User: How can a nanobody grip a helical surface where a few greasy side chains lie among many charged ones, most of them acidic? The target is a rubrerythrin diiron-binding domain-containing protein from Marispirochaeta.

Target sequence: MKETILRLIDVSMNEYLRYRNSLEKPSLQRLMDTIIDQEREHKSEIEELEEYFFEGITRESMEEGIRSLSKPLDLKDDIAGLKDIMRREEAMADLFENLAGNITETEGRVFFTQYSLDERKHAGLVQSRLELESLT

Starting nanobody: QVQLVESGGGLVQPGGSLRLSCAASGFTLRDYLMTWVRQAPGKGPEWIAVIVGGLITNRTDSTKGRFTISRDNAKNTLYLQMTSLKPEDTALYYCAKARIYPERIDYRGPGTQVTVSS

Backbone model:
């Protein structure tokens, strides 16, 4: 399960870098750099966790989230990309919330609750940016 | 500037109650792992309770059922409600913002002294 989660984070980082590198607006570039940097921190922190934190998690319980997070981003324009990133961040937050709800070990519940909060914060930042882009 | 400022400590008789407050500025409390820690003279730090998102965990058996961590998001303030206070609860109490584990403290306040004595 740990390697599956790390792979999903790698997909996010690769897709977000591809989107980030296509951007011309500095404000969008900075938003994406913030999100990418935190995903890199998440990967590093999760790599250090011992396997017992993932006990009690079944692949079936995570199957929907894994499938949703394996889809590539639609990069046809900056707005479409932002919408897909927001949906992906919410899906990642839901994944981490589901993990926290299925883990019996107290420290694991605390850990993945923090990651769910981080992903929801990312989704909120993207939503706020989308609102600004729609006004212009 | 991240800042945490505790208040509400003082001298209280055994069996009494206190509510500690931790006012936060420079960050939004609800986005982070927050904890109350106490340290008595000559003893190591003791993590009392953790709040992160909607999750609360008690970390210290001797305060379980007597001490309650809570958060007011509108005031960006963390609380520790203490009841049935004992002389053994005498310590410096501080709030902390942590990452990953409650023991990895990013920032802490200067603390507020609680003294339980007749």
């Amino acid at each position: 399960m740990k390697e599956t989660i790390l792979r999903l984070i790698d997909v996010s980082m690769n897709e977000y870098l591809r989107y980030r590198n296509s951007l011309e607006k500095p404000s969008l570039q900075r938003l994406m750099d913030t999100i990418i940097d935190q995903e890199r921190e998440h990967k590093s922190e999760i790599e250090e966790l011992e396997e017992y934190f993932f006990e009690g998690i079944t692949r079936e319980s995570m199957e929907e989230g894994i499938r949703s997070l394996s889809k590539p981003l639609d990069l046809k324009d900056d707005i479409a990309g932002l919408k897909d990133i927001m949906r992906r961040e919410e899906a990642m937050a839901d994944l981490f919330e589901n993990l926290a709800g299925n883990i019996t070990e107290t420290e694991g519940r605390v850990f993945f609750t923090q990651y769910s909060l981080d992903e929801r914060k990312h989704a909120g930042l993207v939503q706020s940016r989308l609102e600004l882009e729609s006004l212009t | 500037q991240v800042q945490l400022v505790e208040s509400g400590g003082g001298l209280v008789q055994p069996g009494g109650s206190l509510r500690l407050s931790c006012a936060a500025s420079g960050f939004t409390l609800r986005d982070y792992l927050m904890t109350w820690v106490r340290q008595a003279p000559g003893k190591g730090p003791e993590w009392i309770a953790v709040i992160v998102g909607g999750l609360i965990t008690n970390r210290t058996d001797s305060t379980k059922g007597r001490f309650t961590i809570s958060r007011d998001n509108a005031k960006n303030t963390l609380y520790l409600q203490m009841t049935s206070l004992k002389p053994e609860d005498t310590a410096l109490y501080y709030c902390a913002k942590a990452r990953i584990y409650p023991e990895r403290i990013d920032y802490r306040g200067p603390g507020t002294q609680v003294t339980v004595s007749s």

Model: It has to cover the nonpolar atoms while leaving the charges either solvated or paired. All structures and binding effects discussed here are computed, not measured. Numbering is sequential along each chain and follows no antibody scheme.

User: The binder's R59, in CDR2, forms a salt bridge with target E107. Is R59I expected to increase affinity?

Model: No; a large decrease is expected, and no reliable bound structure emerges. Isoleucine cannot pair with a carboxylate, so the lost charge is a likely cause. The starting design remains the running best.

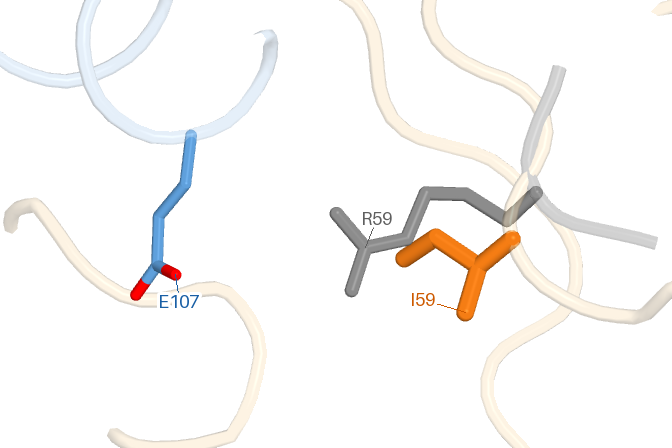
R59I beside target E107, with the old side chain gray, the new one orange and target residues blue. Each close-up shows one of several predicted models, with close polar atoms joined by dashes; the text goes by what most predictions agree on, which may be fewer bonds.

User: Binder Y101, in CDR3, only grazes target L49. Does Y101L hurt binding?

Model: No, predicted binding is essentially unchanged. The leucine rests against target F111, binder R99 gains a salt bridge to target E41, and the backbone of binder D31 hydrogen-bonds to target Q114. These additions bring no evident net benefit, and the mutation is not kept.

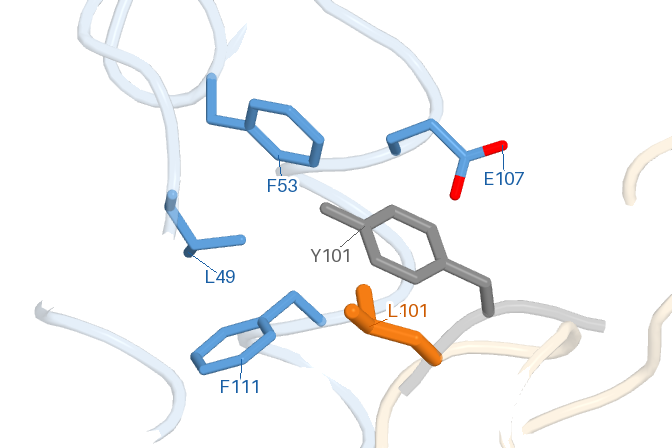
Y101L with target L49, F53, E107 and F111.

User: Also in CDR3, R99 pairs with target E45 and D118. Would the R99Y variant be a stronger or a weaker candidate?

Model: Much weaker, the prediction suggests, with no trustworthy placement on the target. A neutral aromatic ring probably cannot stand in for a cation between two acids.

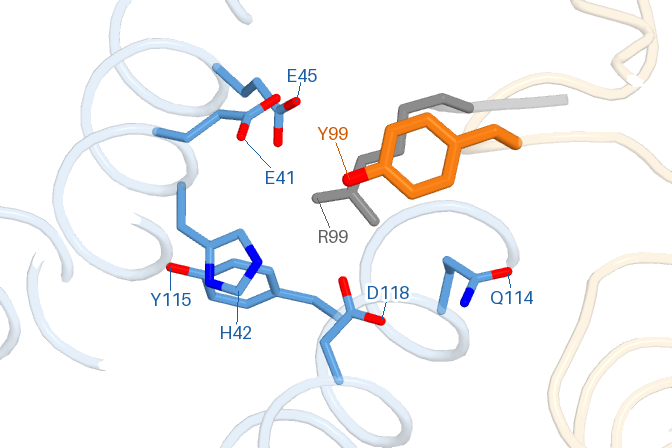
R99Y amid target residues including E41, E45 and D118.

User: L55 in CDR2 lies against target R109 and V110. Evaluate the effect of L55I on affinity.

Model: Predicted affinity decreases. Isoleucine keeps target R109 but trades V110 for T113, while the binder's D31 backbone bonds to target Q114. The two side chains are similarly greasy, so branching nearer the backbone may simply fit less well.

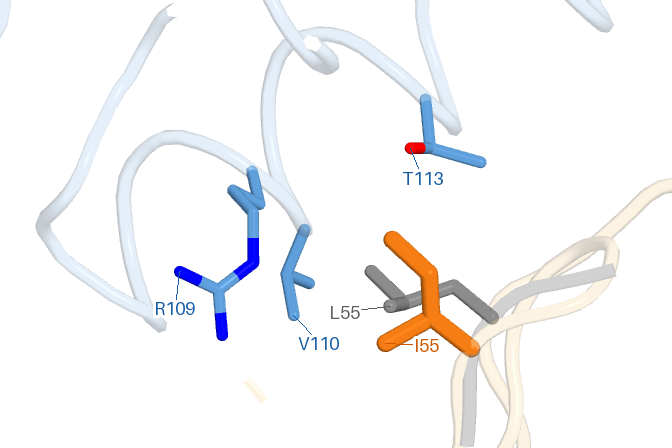
L55I with target R109, V110 and T113.

User: G53 in CDR2 brushes target T113 and L117. Explain briefly how G53M changes binding.

Model: It sharply erodes predicted binding and leaves the bound arrangement uncertain. There may be no room for methionine so near the helix, or the loop may need glycine's flexibility.

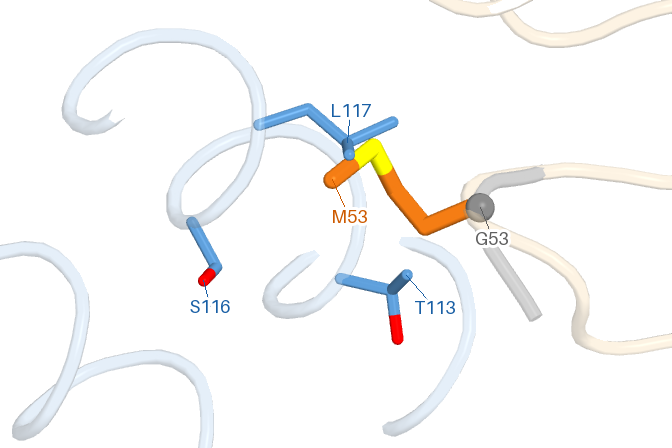
G53M laid onto the earlier design's pose, with target T113, S116 and L117.

User: L33 in CDR1 sits against target Q114. Is L33Y expected to increase affinity?

Model: No; a steep decrease is expected. The new contacts cannot be assigned, but the larger, rigid ring plausibly crowds Q114.

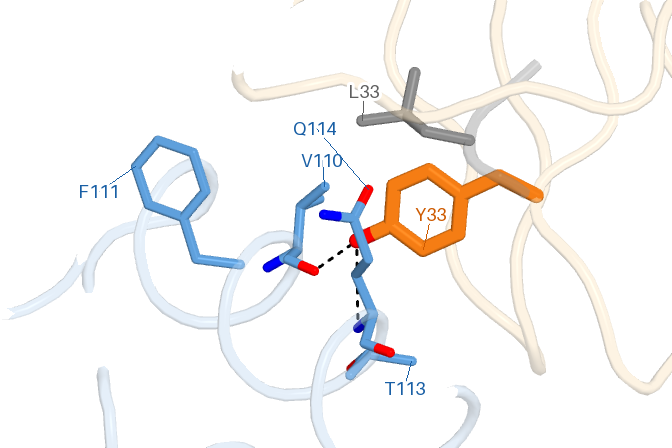
L33Y with target V110, F111, T113 and Q114.

User: T57 in CDR2 contacts target T106. Does T57L hurt binding?

Model: No, it is predicted to help, and this variant becomes the running best. Leucine still meets T106 and may cover it better with its larger nonpolar surface. Elsewhere, binder D31 gains a backbone hydrogen bond to target Q114 and binder R99 pairs with target E41, while binder R59 loses its bridge to E107. The benefit may therefore not be purely local.

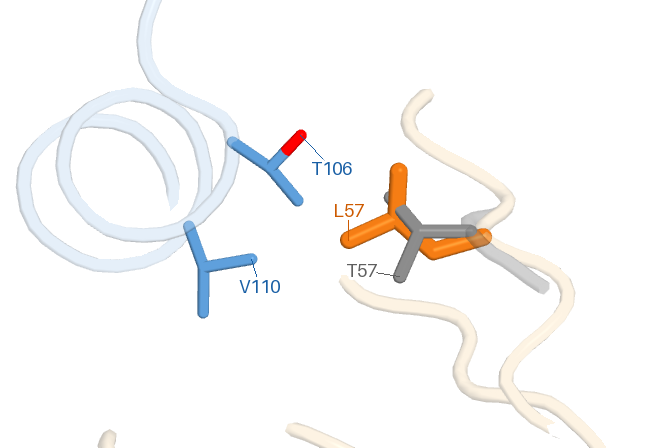
T57L with target T106 and V110.

User: With T57L in place, V52 in CDR2 nestles against target V110, T113 and Q114. Would V52Y make a stronger or a weaker candidate?

Model: Far weaker, as modelled, and no convincing complex forms. Valine seems to fill a tight space that cannot take a tyrosine.

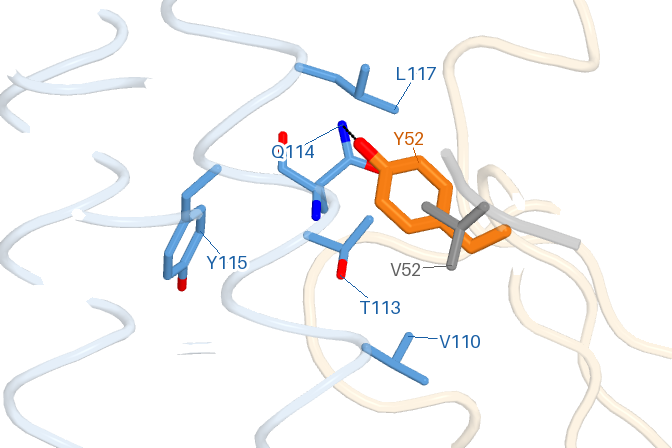
V52Y among target residues including V110, T113 and Q114.

User: Binder R99 now bridges to target E41, E45 and D118. Evaluate the effect of R99G on affinity.

Model: Computed affinity falls greatly, with no dependable binding geometry. Glycine removes the side chain that serves all three acids and may also loosen CDR3.

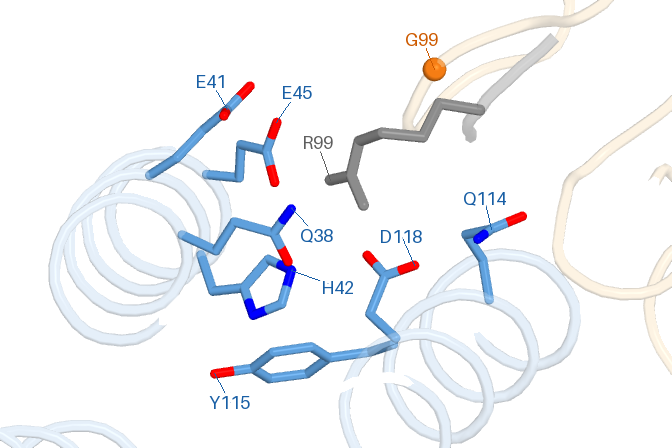
R99G with nearby target residues, including E41, E45 and D118.

User: How does R99K, at the same trio of acids, change binding?

Model: It severely erodes predicted binding, again without a clear docking arrangement. Charge alone appears insufficient. Since tyrosine, glycine and lysine all fare badly, the site probably needs arginine's reach and its broad, hydrogen-bonding guanidinium group.

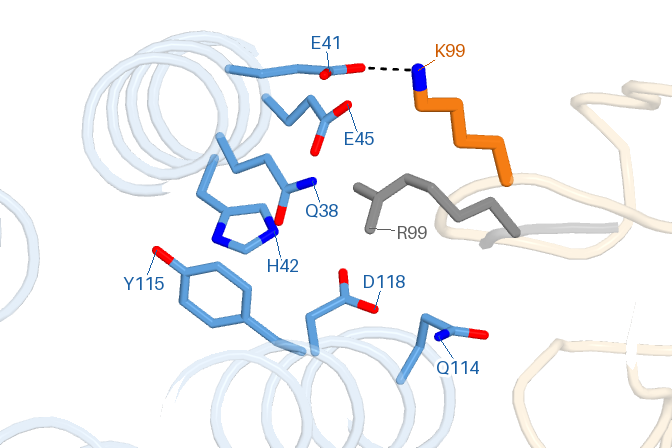
R99K with the target's E41, E45, D118 and their neighbors.

User: G54 in CDR2 makes no consistent contact with the target. Is G54D expected to increase affinity?

Model: Yes, an increase is expected, and G54D joins T57L in the running best. Aspartate has no lasting target contact either, so direct interactions do not explain the gain. Binder R59 recovers its bridge to target E107, L57 also leans on that glutamate, and binder Y32 settles against target K121. Meanwhile, target Q114 loses contacts with binder D31, L33 and V52. A shift in loop conformation is one possible cause.

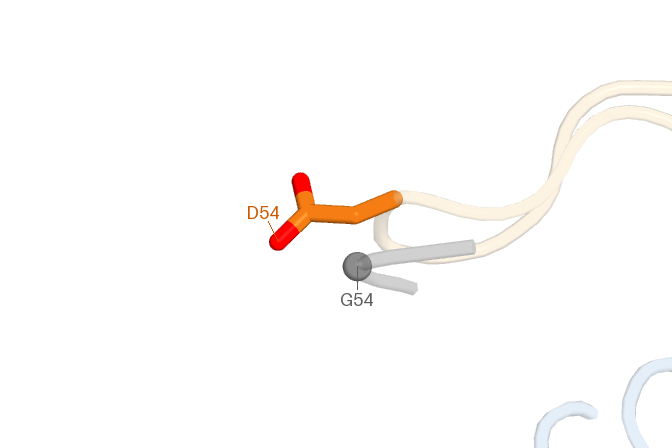
G54D, with no target residue near enough to be drawn.

User: Binder L57 now rests on target E107. Does L57R hurt binding?

Model: Yes, it hurts predicted binding badly. Yet arginine forms a salt bridge with E107 and touches target T106, and binder D31, V52 and L55 gain contacts too, so the contacts do not account for the loss. Perhaps desolvating another cation beside binder R59 costs more than the bridge repays. That would fit leucine also outperforming the polar threonine.

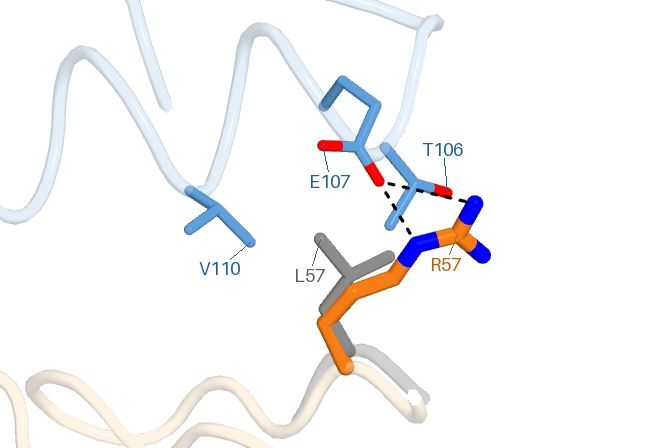
L57R with target T106, E107 and V110.

User: P102 in CDR3 lies against target E45. Would the P102R variant be stronger or weaker?

Model: Stronger, by prediction, so P102R is added to the running best. Arginine forms a salt bridge with target E48, probably extending the charge match along this acidic helix. Binder L33 and V52 also pack against target Q114, and the binder's D31 backbone bonds to target K121.

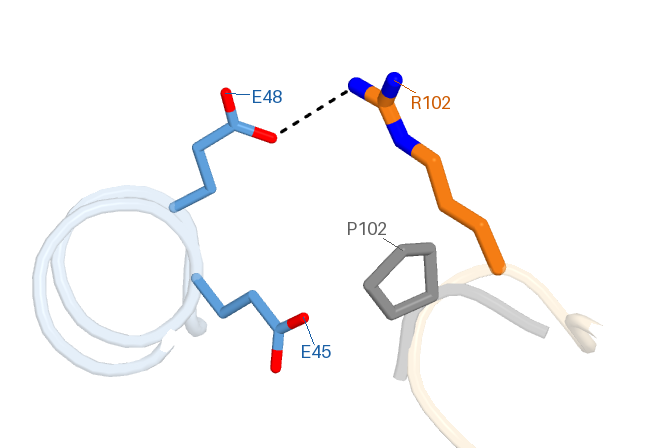
P102R with target E45 and E48.

User: Binder L55 still contacts target R109 and V110. Evaluate the effect of L55W on affinity.

Model: There is no discernible effect on predicted affinity, so leucine stays. Tryptophan lies against target R109 and T113 and hydrogen-bonds to the latter. Like isoleucine, it gives up V110, but its broader surface and hydrogen bond may compensate.

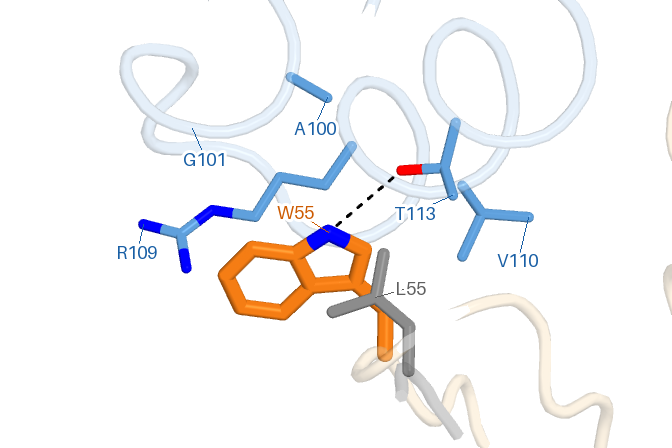
L55W near target residues including R109, V110 and T113.

User: A98 in CDR3 hydrogen-bonds through its backbone to target Q114. Explain briefly how A98R changes binding.

Model: It erodes modelled binding heavily, and the variant has no well-defined position on the target. A backbone bond needs no long side chain, and arginine may distort the base of the loop.

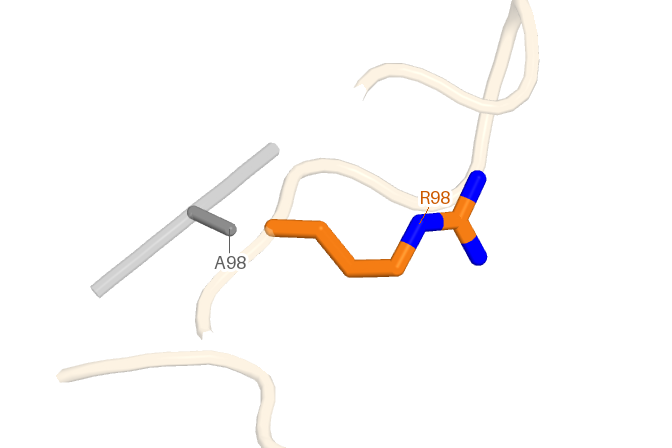
A98R, with no target residue within drawing distance.

User: Which design ranks best overall?

Model: The one carrying G54D, T57L and P102R. It is predicted to bind far better than the start, and its interface is modelled with confidence.

Final nanobody: QVQLVESGGGLVQPGGSLRLSCAASGFTLRDYLMTWVRQAPGKGPEWIAVIVGDLILNRTDSTKGRFTISRDNAKNTLYLQMTSLKPEDTALYYCAKARIYRERIDYRGPGTQVTVSS

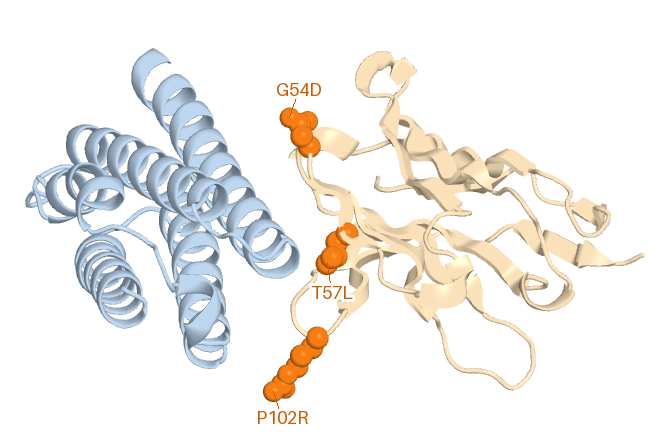
The whole final complex, with the target pale blue, the binder pale orange and side chains that differ from the start as orange spheres.

User: What does this target want from a binder?

Model: The predictions favor arginines facing particular target acids: binder R59 at E107, R99 at D118 and R102 at E48. Binder R104 also pairs with target E41 in the final model, though no variant tests it.

They also favor aliphatic packing along the target helix from T106 to Q114, supplied by binder L33, V52, L55 and L57. Binder I100 and Y101 cover target F111, and the backbones of binder A98 and I100 hydrogen-bond to target Q114. Aspartate is preferred to glycine at binder position 54, apparently for indirect reasons. Tryptophan at 55 and leucine at 101 are tolerated where tried, without gain.

On the binder, the predictions argue against added bulk at 33, 52, 53 and 98, isoleucine at 55 or 59, and replacing R99 even with lysine. They also disfavor arginine at 57, where a nonpolar side chain does better despite the acid within reach.